Researcher: The target is small ribosomal subunit protein bS6 from Nitrospirota, with this sequence: MNIMSTYEAIFIINANLPDDETAGVIKKMQDVVAKQGGEIVTFEDWGKKKLAYEVQKQKRGHYVYFRMKGGAAMVSELERQFKLTDTVIRYLIVKLVKELRVRPPAKEKKSGPKKDAPRAASAGPAAASSGA

The starting minibinder is: SKKEEDKLYRDLMLQLLQYYKSKGIYGPSAENMLKQMLEKAKKYFKDDPEAFKEARKIYDEFIASQ

The predicted pose of the binder on its target:
């Protein structure tokens, strides 16, 4: 049985690719995770950012972040695919030991439930019916 | 070059730090992730102690912000 763990991956794609090719690289890596029985819990496309040094005459790279759950086979295959994919400049995969925490909003006086029913705002959606 | 590749590894650490800050992520799990990255960076920077110092500075700044 494979033990499921949480991992984070960051990878840098050649910034000079057309958008459809960049999306293709990302999709390929998402498919690798899924084919190995993994799941992408969080996906973020961080866009083009300045590289710390020129690579292949480029000063920028396209950064992508995955948080994913899966077994060792997923990690091994994802790493192999990163290495084989010429348009991936650099990657890093790290294992998450414990769940990430998000700092709650400090001293927020939430007005979640409004005591004054928003007669104007809410009525707009119902009254805006295009019943022609 | 190897030294330039090590700078990209430091850059990945910086990006993860900035992501954690932007999401309000904190605590032992985030600290451990950046520590793992720092330990991996040490392996890559074994002939470039100045690049390792910069990576460690990124980690120390995160710890100080907790």
């Amino acid at each position: 049985m494979n033990i499921m763990s949480t991992y984070e991956a960051i990878f840098i794609i050649n910034a000079n690719l057309p958008d459809d090719e960049t999306a293709g690289v990302i999709k390929k890596m998402q498919d690798v995770v899924a084919k190995q029985g993994g799941e992408i819990v969080t996906f973020e496309d961080w866009g083009k950012k300045k590289l710390a040094y020129e690579v292949q005459k480029q000063k920028r790279g396209h950064y992508v972040y995955f948080r994913m759950k899966g077994g060792a086979a997923m990690v091994s295959e994802l790493e192999r695919q990163f290495k084989l994919t010429d348009t991936v400049i650099r990657y890093l995969i790290v294992k998450l030991v414990k769940e990430l925490r998000v700092r709650p909003p400090a001293k927020e006086k939430k007005s979640g439930p409004k005591k004054d029913a928003p007669r104007a705002a809410s009525a707009g959606p119902a009254a805006a019916s295009s019943g022609a | 070059s190897k030294k330039e590749e090590d700078k990209l590894y430091r850059d990945l650490m910086l990006q993860l730090l900035q992501y954690y800050k932007s999401k309000g992520i904190y605590g032992p799990s985030a600290e451990n992730m950046l520590k793992q990255m720092l330990e991996k960076a040490k392996k890559y920077f074994k002939d470039d102690p100045e690049a390792f110092k910069e990576a460690r500075k990124i980690y120390d700044e995160f710890i100080a912000s907790q």

Modeller: All the structures and binding outcomes here come from computational prediction, and none from laboratory measurement.

Researcher: The first variant combines G24Y, P28Y and S29N in the binder. What happens?

Modeller: Predicted binding is reduced. In the starting design, binder loop residue G24 makes a backbone hydrogen bond with target R103. On the binder's second helix, P28 only grazes target R101, while S29 hydrogen-bonds to the backbone of target K98 and E99. Larger side chains might crowd this region, but the variant has no reliable pose, and the three effects cannot be separated.

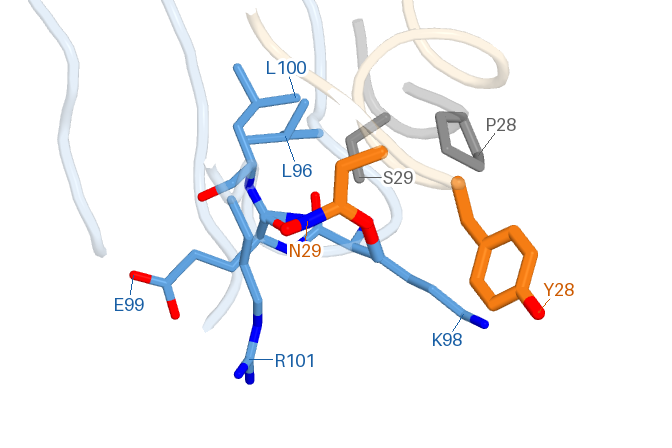
Binder S29N and P28Y near target K98, E99, L100 and R101, with old side chains gray, new ones orange and target residues blue. The close-ups each come from a single predicted structure, whose polar contacts are dashed; a bond that most other predictions lack is treated as absent in the text.

Researcher: What about R10I, D11N and M33V together?

Modeller: The modelled interaction gets much stronger. On the binder's first helix, R10 hardly reaches target A52, whereas I10 packs against target Y53. Binder N11 trades the aspartate's hydrogen bond with target Y63 for one to the A52 backbone, and adds contact with L51. On the second helix, V33 keeps only target V94 among the methionine's partners. Nonpolar contact with the Y53 ring is a plausible benefit, but the credit belongs to the set, which becomes the working design.

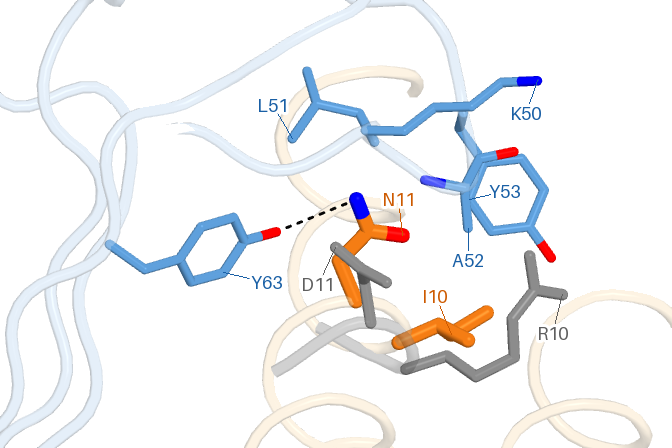
Binder D11N and R10I beside target L51, A52, Y53 and Y63.

Researcher: And adding L12M, Y20I and E54M to that?

Modeller: Predicted binding is sharply reduced, and the variant cannot be placed with confidence. In the working design, binder L12 sits against target I10, I12 and Y63. Binder Y20 packs on target L100 and hydrogen-bonds to E8, a bond isoleucine cannot make. Binder E54, on the third helix, just brushes target Y53. Any of these substitutions could contribute to the loss.

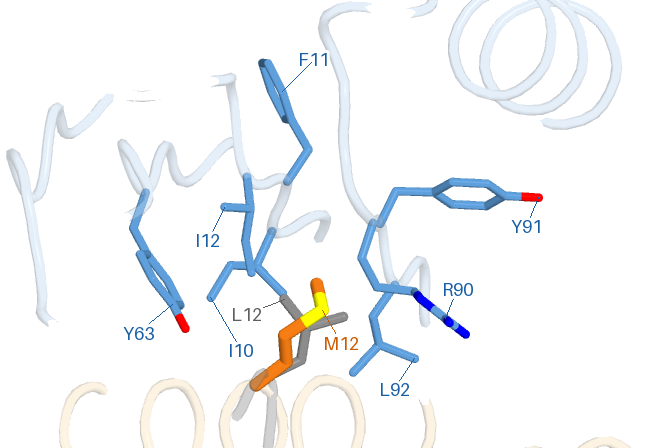
Binder L12M with target I10, I12, Y63, R90 and L92.

Researcher: How does Y19V fare alone?

Modeller: It is predicted to be damaging. Binder Y19, on the first helix, lies across target strand residues E44, W46 and Y65, while valine reaches only W46. This broad patch probably needs the surface area of a ring, so the tyrosine stays.

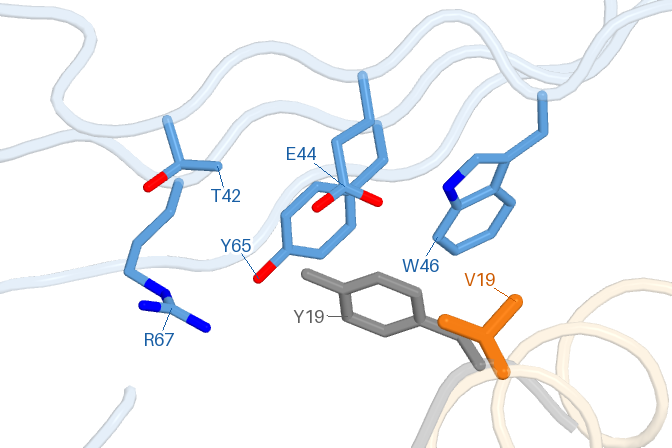
Binder Y19V facing target E44, W46 and Y65.

Researcher: What does L14Y do on the same helix?

Modeller: Predicted binding is improved, and Y14 joins the working design. The leucine has only marginal contact with target A52, and the tyrosine has no persistent target partner here. A hydrogen bond appears elsewhere, between binder Y44 and target R90. The effect may be indirect, since the contacts at position 14 do not explain it.

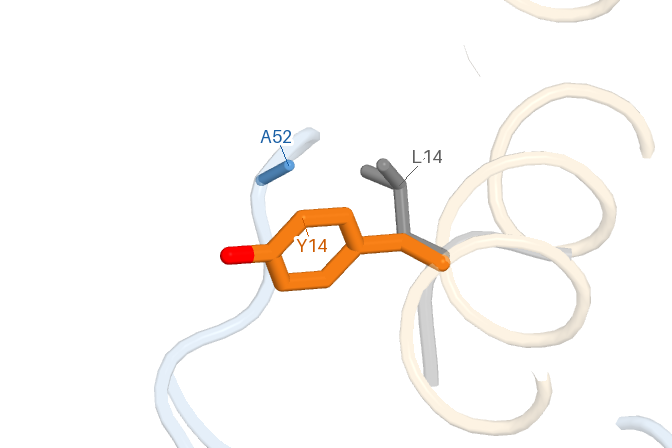
Binder L14Y near target A52.

Researcher: Next is Y9A.

Modeller: The modelled interaction gets far weaker. That is surprising, because binder Y9 only skims target R90 and L92 in the working design, and alanine still skims R90. However, target R90 loses its salt bridge with binder D6 and its hydrogen bond with binder Y44. The ring may support the binder's shape around this site. Y9 is kept.

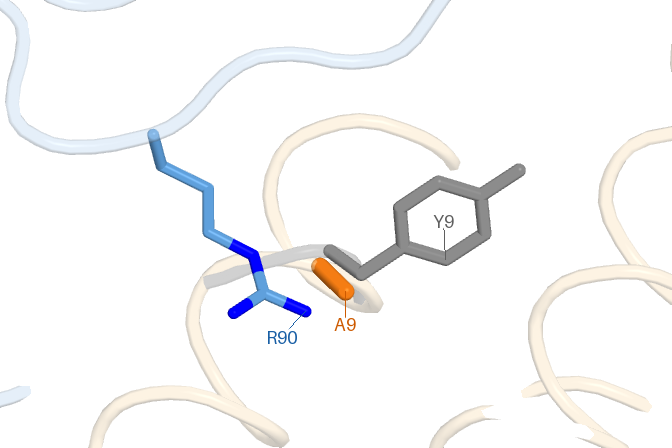
Binder Y9A near target R90, with the old binder superimposed on the new pose.

Researcher: What if N11D restores the original aspartate?

Modeller: Predicted binding is essentially unchanged. Binder N11 hydrogen-bonds to the backbone of target A52, while D11 bonds to the Y63 side chain and gives up packing on L51. Each small polar residue seems to find a suitable partner. This suggests that the earlier large gain owes more to R10I, M33V or both. The working design retains N11.

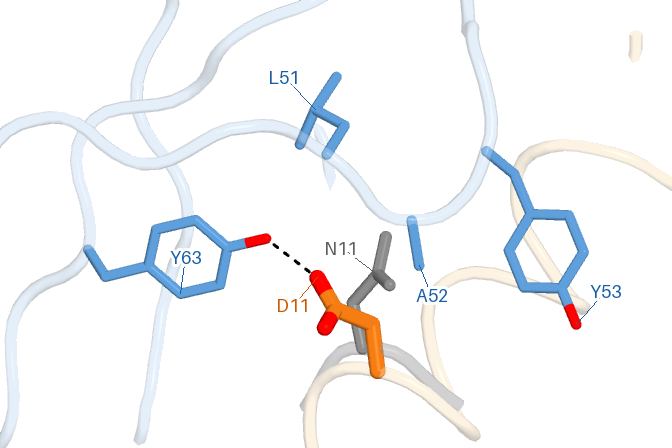
Binder N11D among target L51, A52, Y53 and Y63.

Researcher: And M37Y, on the second helix?

Modeller: It is predicted to be severely damaging. Binder M37 packs against target L92, but the tyrosine finds no lasting contact and the pose shifts. Some contacts form elsewhere, while binder L8 leaves target V55 and binder D6 leaves target R90. A flexible methionine probably fits where a rigid ring cannot, and it stays.

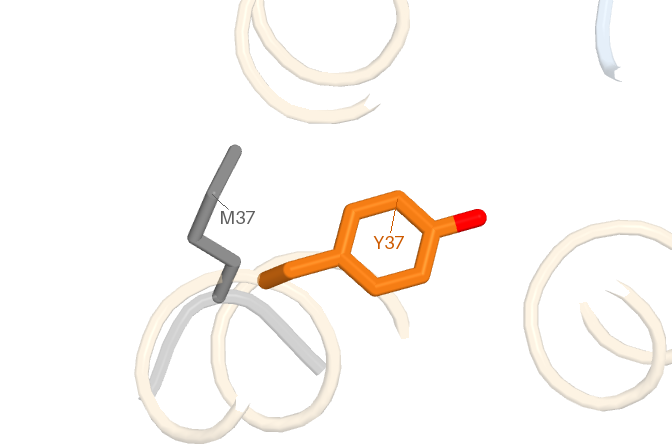
Binder M37Y, with the old binder superimposed on the new pose and no target residue near enough to draw.

Researcher: How about E4D, near the binder's N-terminus?

Modeller: The substitution is predicted to be tolerated, with no real gain or loss. Binder E4 rests against target V55, which the shorter aspartate scarcely reaches, and binder Q36 loses its packing on target V94. These contacts appear to contribute little. E4 remains in the working design.

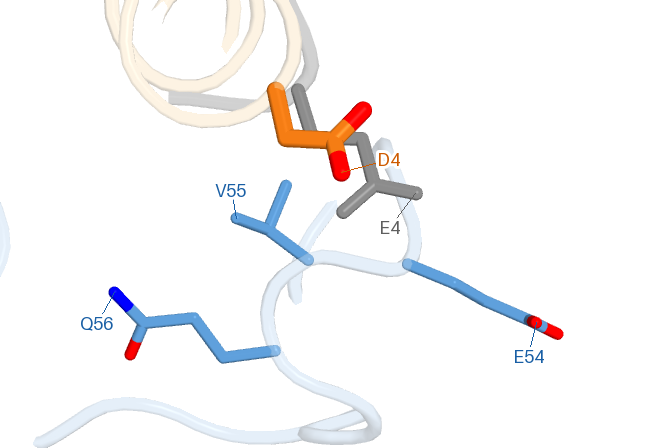
Binder E4D beside target V55 and Q56.

Researcher: What comes of Y26N in the binder's loop?

Modeller: The modelled interaction gets weaker. Binder Y26 makes a backbone hydrogen bond with target R101 and packs along R101, V102 and R103. Asparagine preserves the backbone bond but none of that packing, which suggests that the side chain matters in its own right.

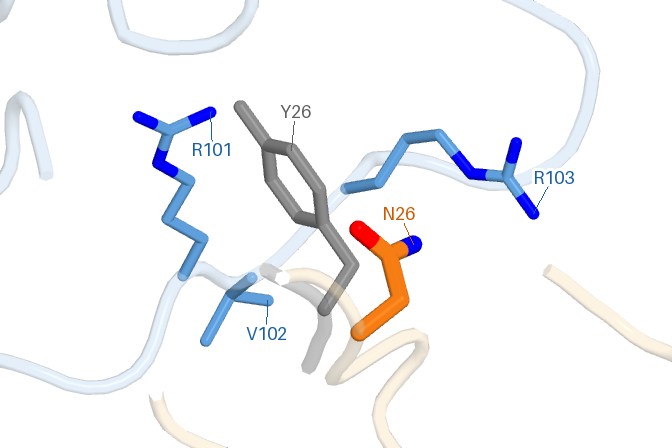
Binder Y26N alongside target R101, V102 and R103.

Researcher: And Y26M at the same position?

Modeller: Predicted binding is reduced here too. Methionine keeps the backbone bond to target R101 but packs only on R103. Both replacements also cost the hydrogen bond between binder Y19 and target R67. A flat aromatic ring, well suited to lying against arginine side chains, seems to cover this target loop better than either, so Y26 stays.

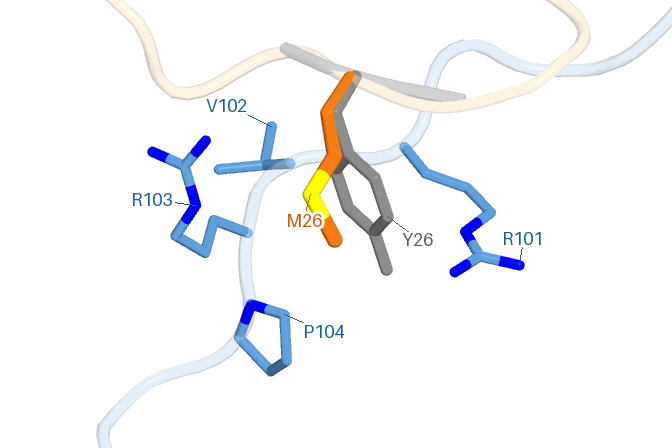
Binder Y26M alongside target R101 through P104.

Researcher: Back on the first helix, what does D6E do?

Modeller: It leaves predicted binding about the same. The salt bridge from binder D6 to target R90 disappears, and E6 has no stable partner, but neighboring binder E5 pairs with R90 instead, perhaps compensating. Binder Y44 also loses its bond to R90, so that bond looks dispensable. The working design keeps D6.

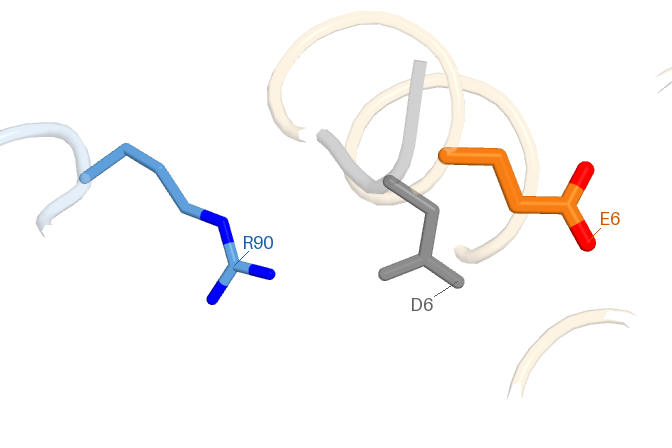
Binder D6E near target R90.

Researcher: What about I10L?

Modeller: It is predicted to be advantageous, and L10 is carried forward. Both isomers pack against target Y53, so the differences lie around them. Binder N11 now packs on Y53 and hydrogen-bonds to its backbone, and binder Y14 settles against target A52, although a few other contacts, including binder K7 on Y53, are lost. Leucine branches farther from the backbone and favors helices more than isoleucine, which may seat this stretch better against the target loop.

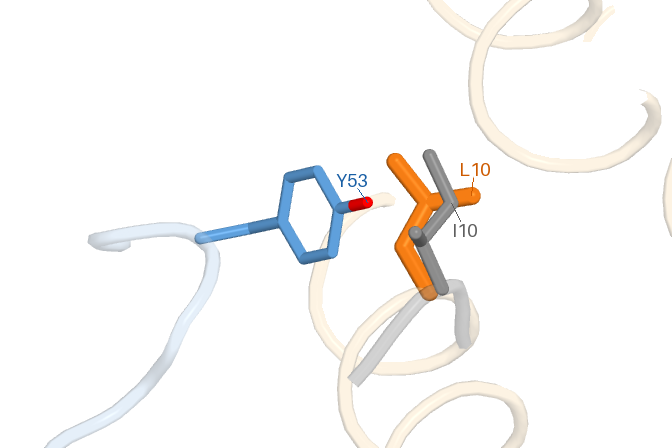
Binder I10L against target Y53.

Researcher: How does L12D turn out?

Modeller: Predicted binding is reduced. Binder L12 now nestles among target I10, I12, R90, Y91 and L92. Aspartate gains a hydrogen bond to target Y63 and a salt bridge to R90, but loses both isoleucines, and binder D6 no longer pairs with R90. The new polar bonds probably fail to repay the cost of putting a charge on a largely hydrophobic patch.

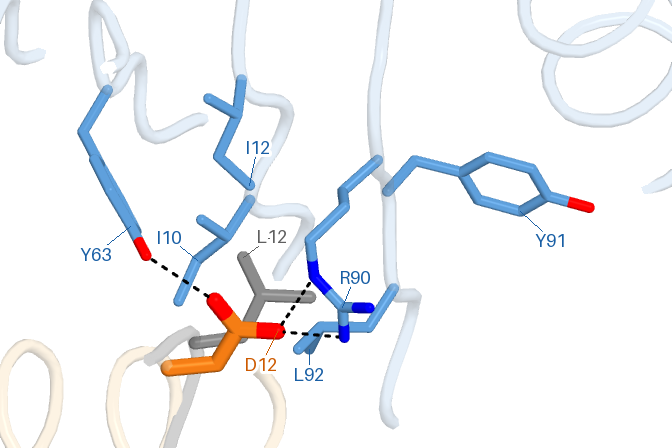
Binder L12D among target I10, I12, Y63, R90 and L92.

Researcher: And the opposite charge, L12K?

Modeller: The modelled interaction gets much weaker. Lysine packs on target I12 and hydrogen-bonds to the Y91 backbone, but gives up the rest of the leucine's packing. Both charged replacements fare worse, which points to a preference for a nonpolar residue. Lysine may suffer more because it brings a positive charge close to target R90. L12 is retained.

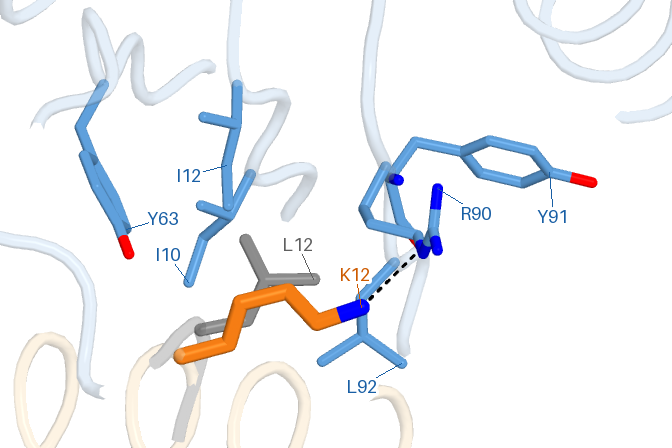
Binder L12K among target I10, I12, R90, Y91 and L92.

Researcher: What happens with I58S, on the third helix?

Modeller: It is predicted to be highly damaging. Binder I58 packs against target Y53, whereas the small, polar serine makes no sustained contact. Binder N11 also stops packing on Y53, and binder Y14 leaves target A52. The isoleucine probably helps enclose the target's ring, and may support the binder's own helix packing too. It stays.

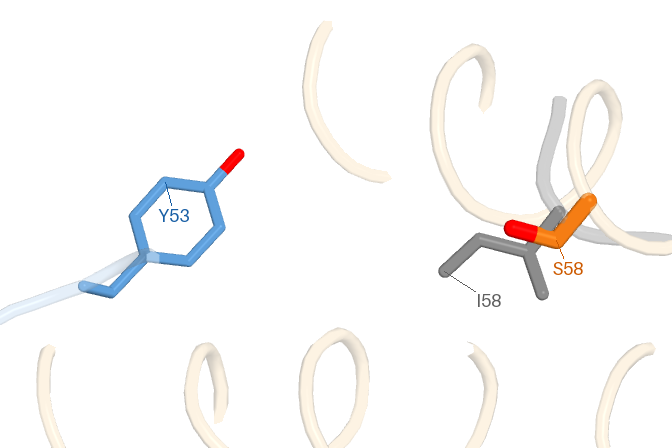
Binder I58S near target Y53.

Researcher: And the combination of N11A, S29T and V33T?

Modeller: Predicted binding is reduced. Binder A11 loses the asparagine's hydrogen bonds to the backbone of target A52 and Y53, and binder L10 and Y14 lose their packing on that loop. Binder T29 bonds to the backbone of target E99 in place of K98, while binder T33 still touches target V94, now with a more polar side chain. The loosened loop is a plausible cause, but no substitution is isolated, and none is adopted.

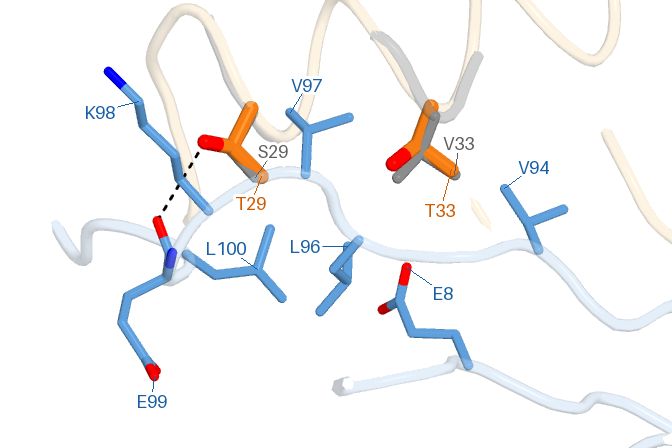
Binder S29T and V33T near target V94, K98, E99 and L100.

Researcher: Which design is best overall?

Modeller: The working design carrying R10L, D11N, L14Y and M33V relative to the start. Its predicted binding is greatly improved, and its interface is modelled with confidence. The sequence is: SKKEEDKLYLNLMYQLLQYYKSKGIYGPSAENVLKQMLEKAKKYFKDDPEAFKEARKIYDEFIASQ

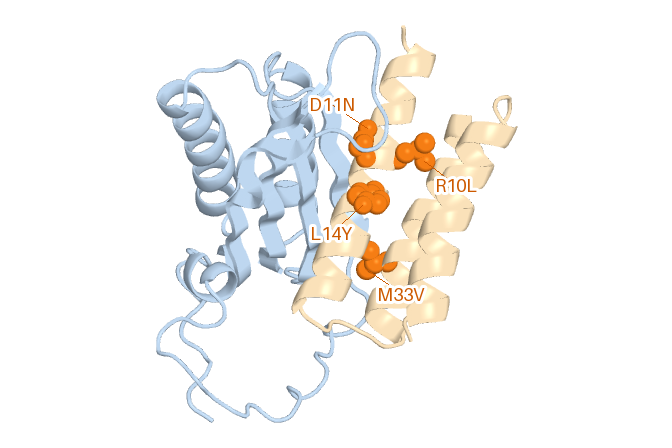
The whole final complex, with the target pale blue, the binder pale orange and side chains that differ from the start as orange spheres.

Researcher: What does this target want from a binder?

Modeller: The predictions favor nonpolar packing around target Y53, supplied by binder I58 and by position 10, where leucine does better than isoleucine. Beside them, binder position 11 accepts a small hydrogen-bonding residue, either asparagine or aspartate, and tyrosine is preferred to leucine at 14.

On the target's strands, they favor binder L12 against target I10, I12 and L92, flexible binder M37 against target L92, and the ring of binder Y19 across target E44, W46 and Y65. Binder Y26 suits the target loop from R101 to R103, and binder Y9 matters more than its light contacts suggest. The acidic residues at binder positions 4 and 6 can vary in length.

The changes to avoid, by these predictions, are a charge at binder position 12, a bulky ring at 37, a small polar residue at 58, and smaller, nonaromatic replacements for the tyrosines at 9, 19 and 26.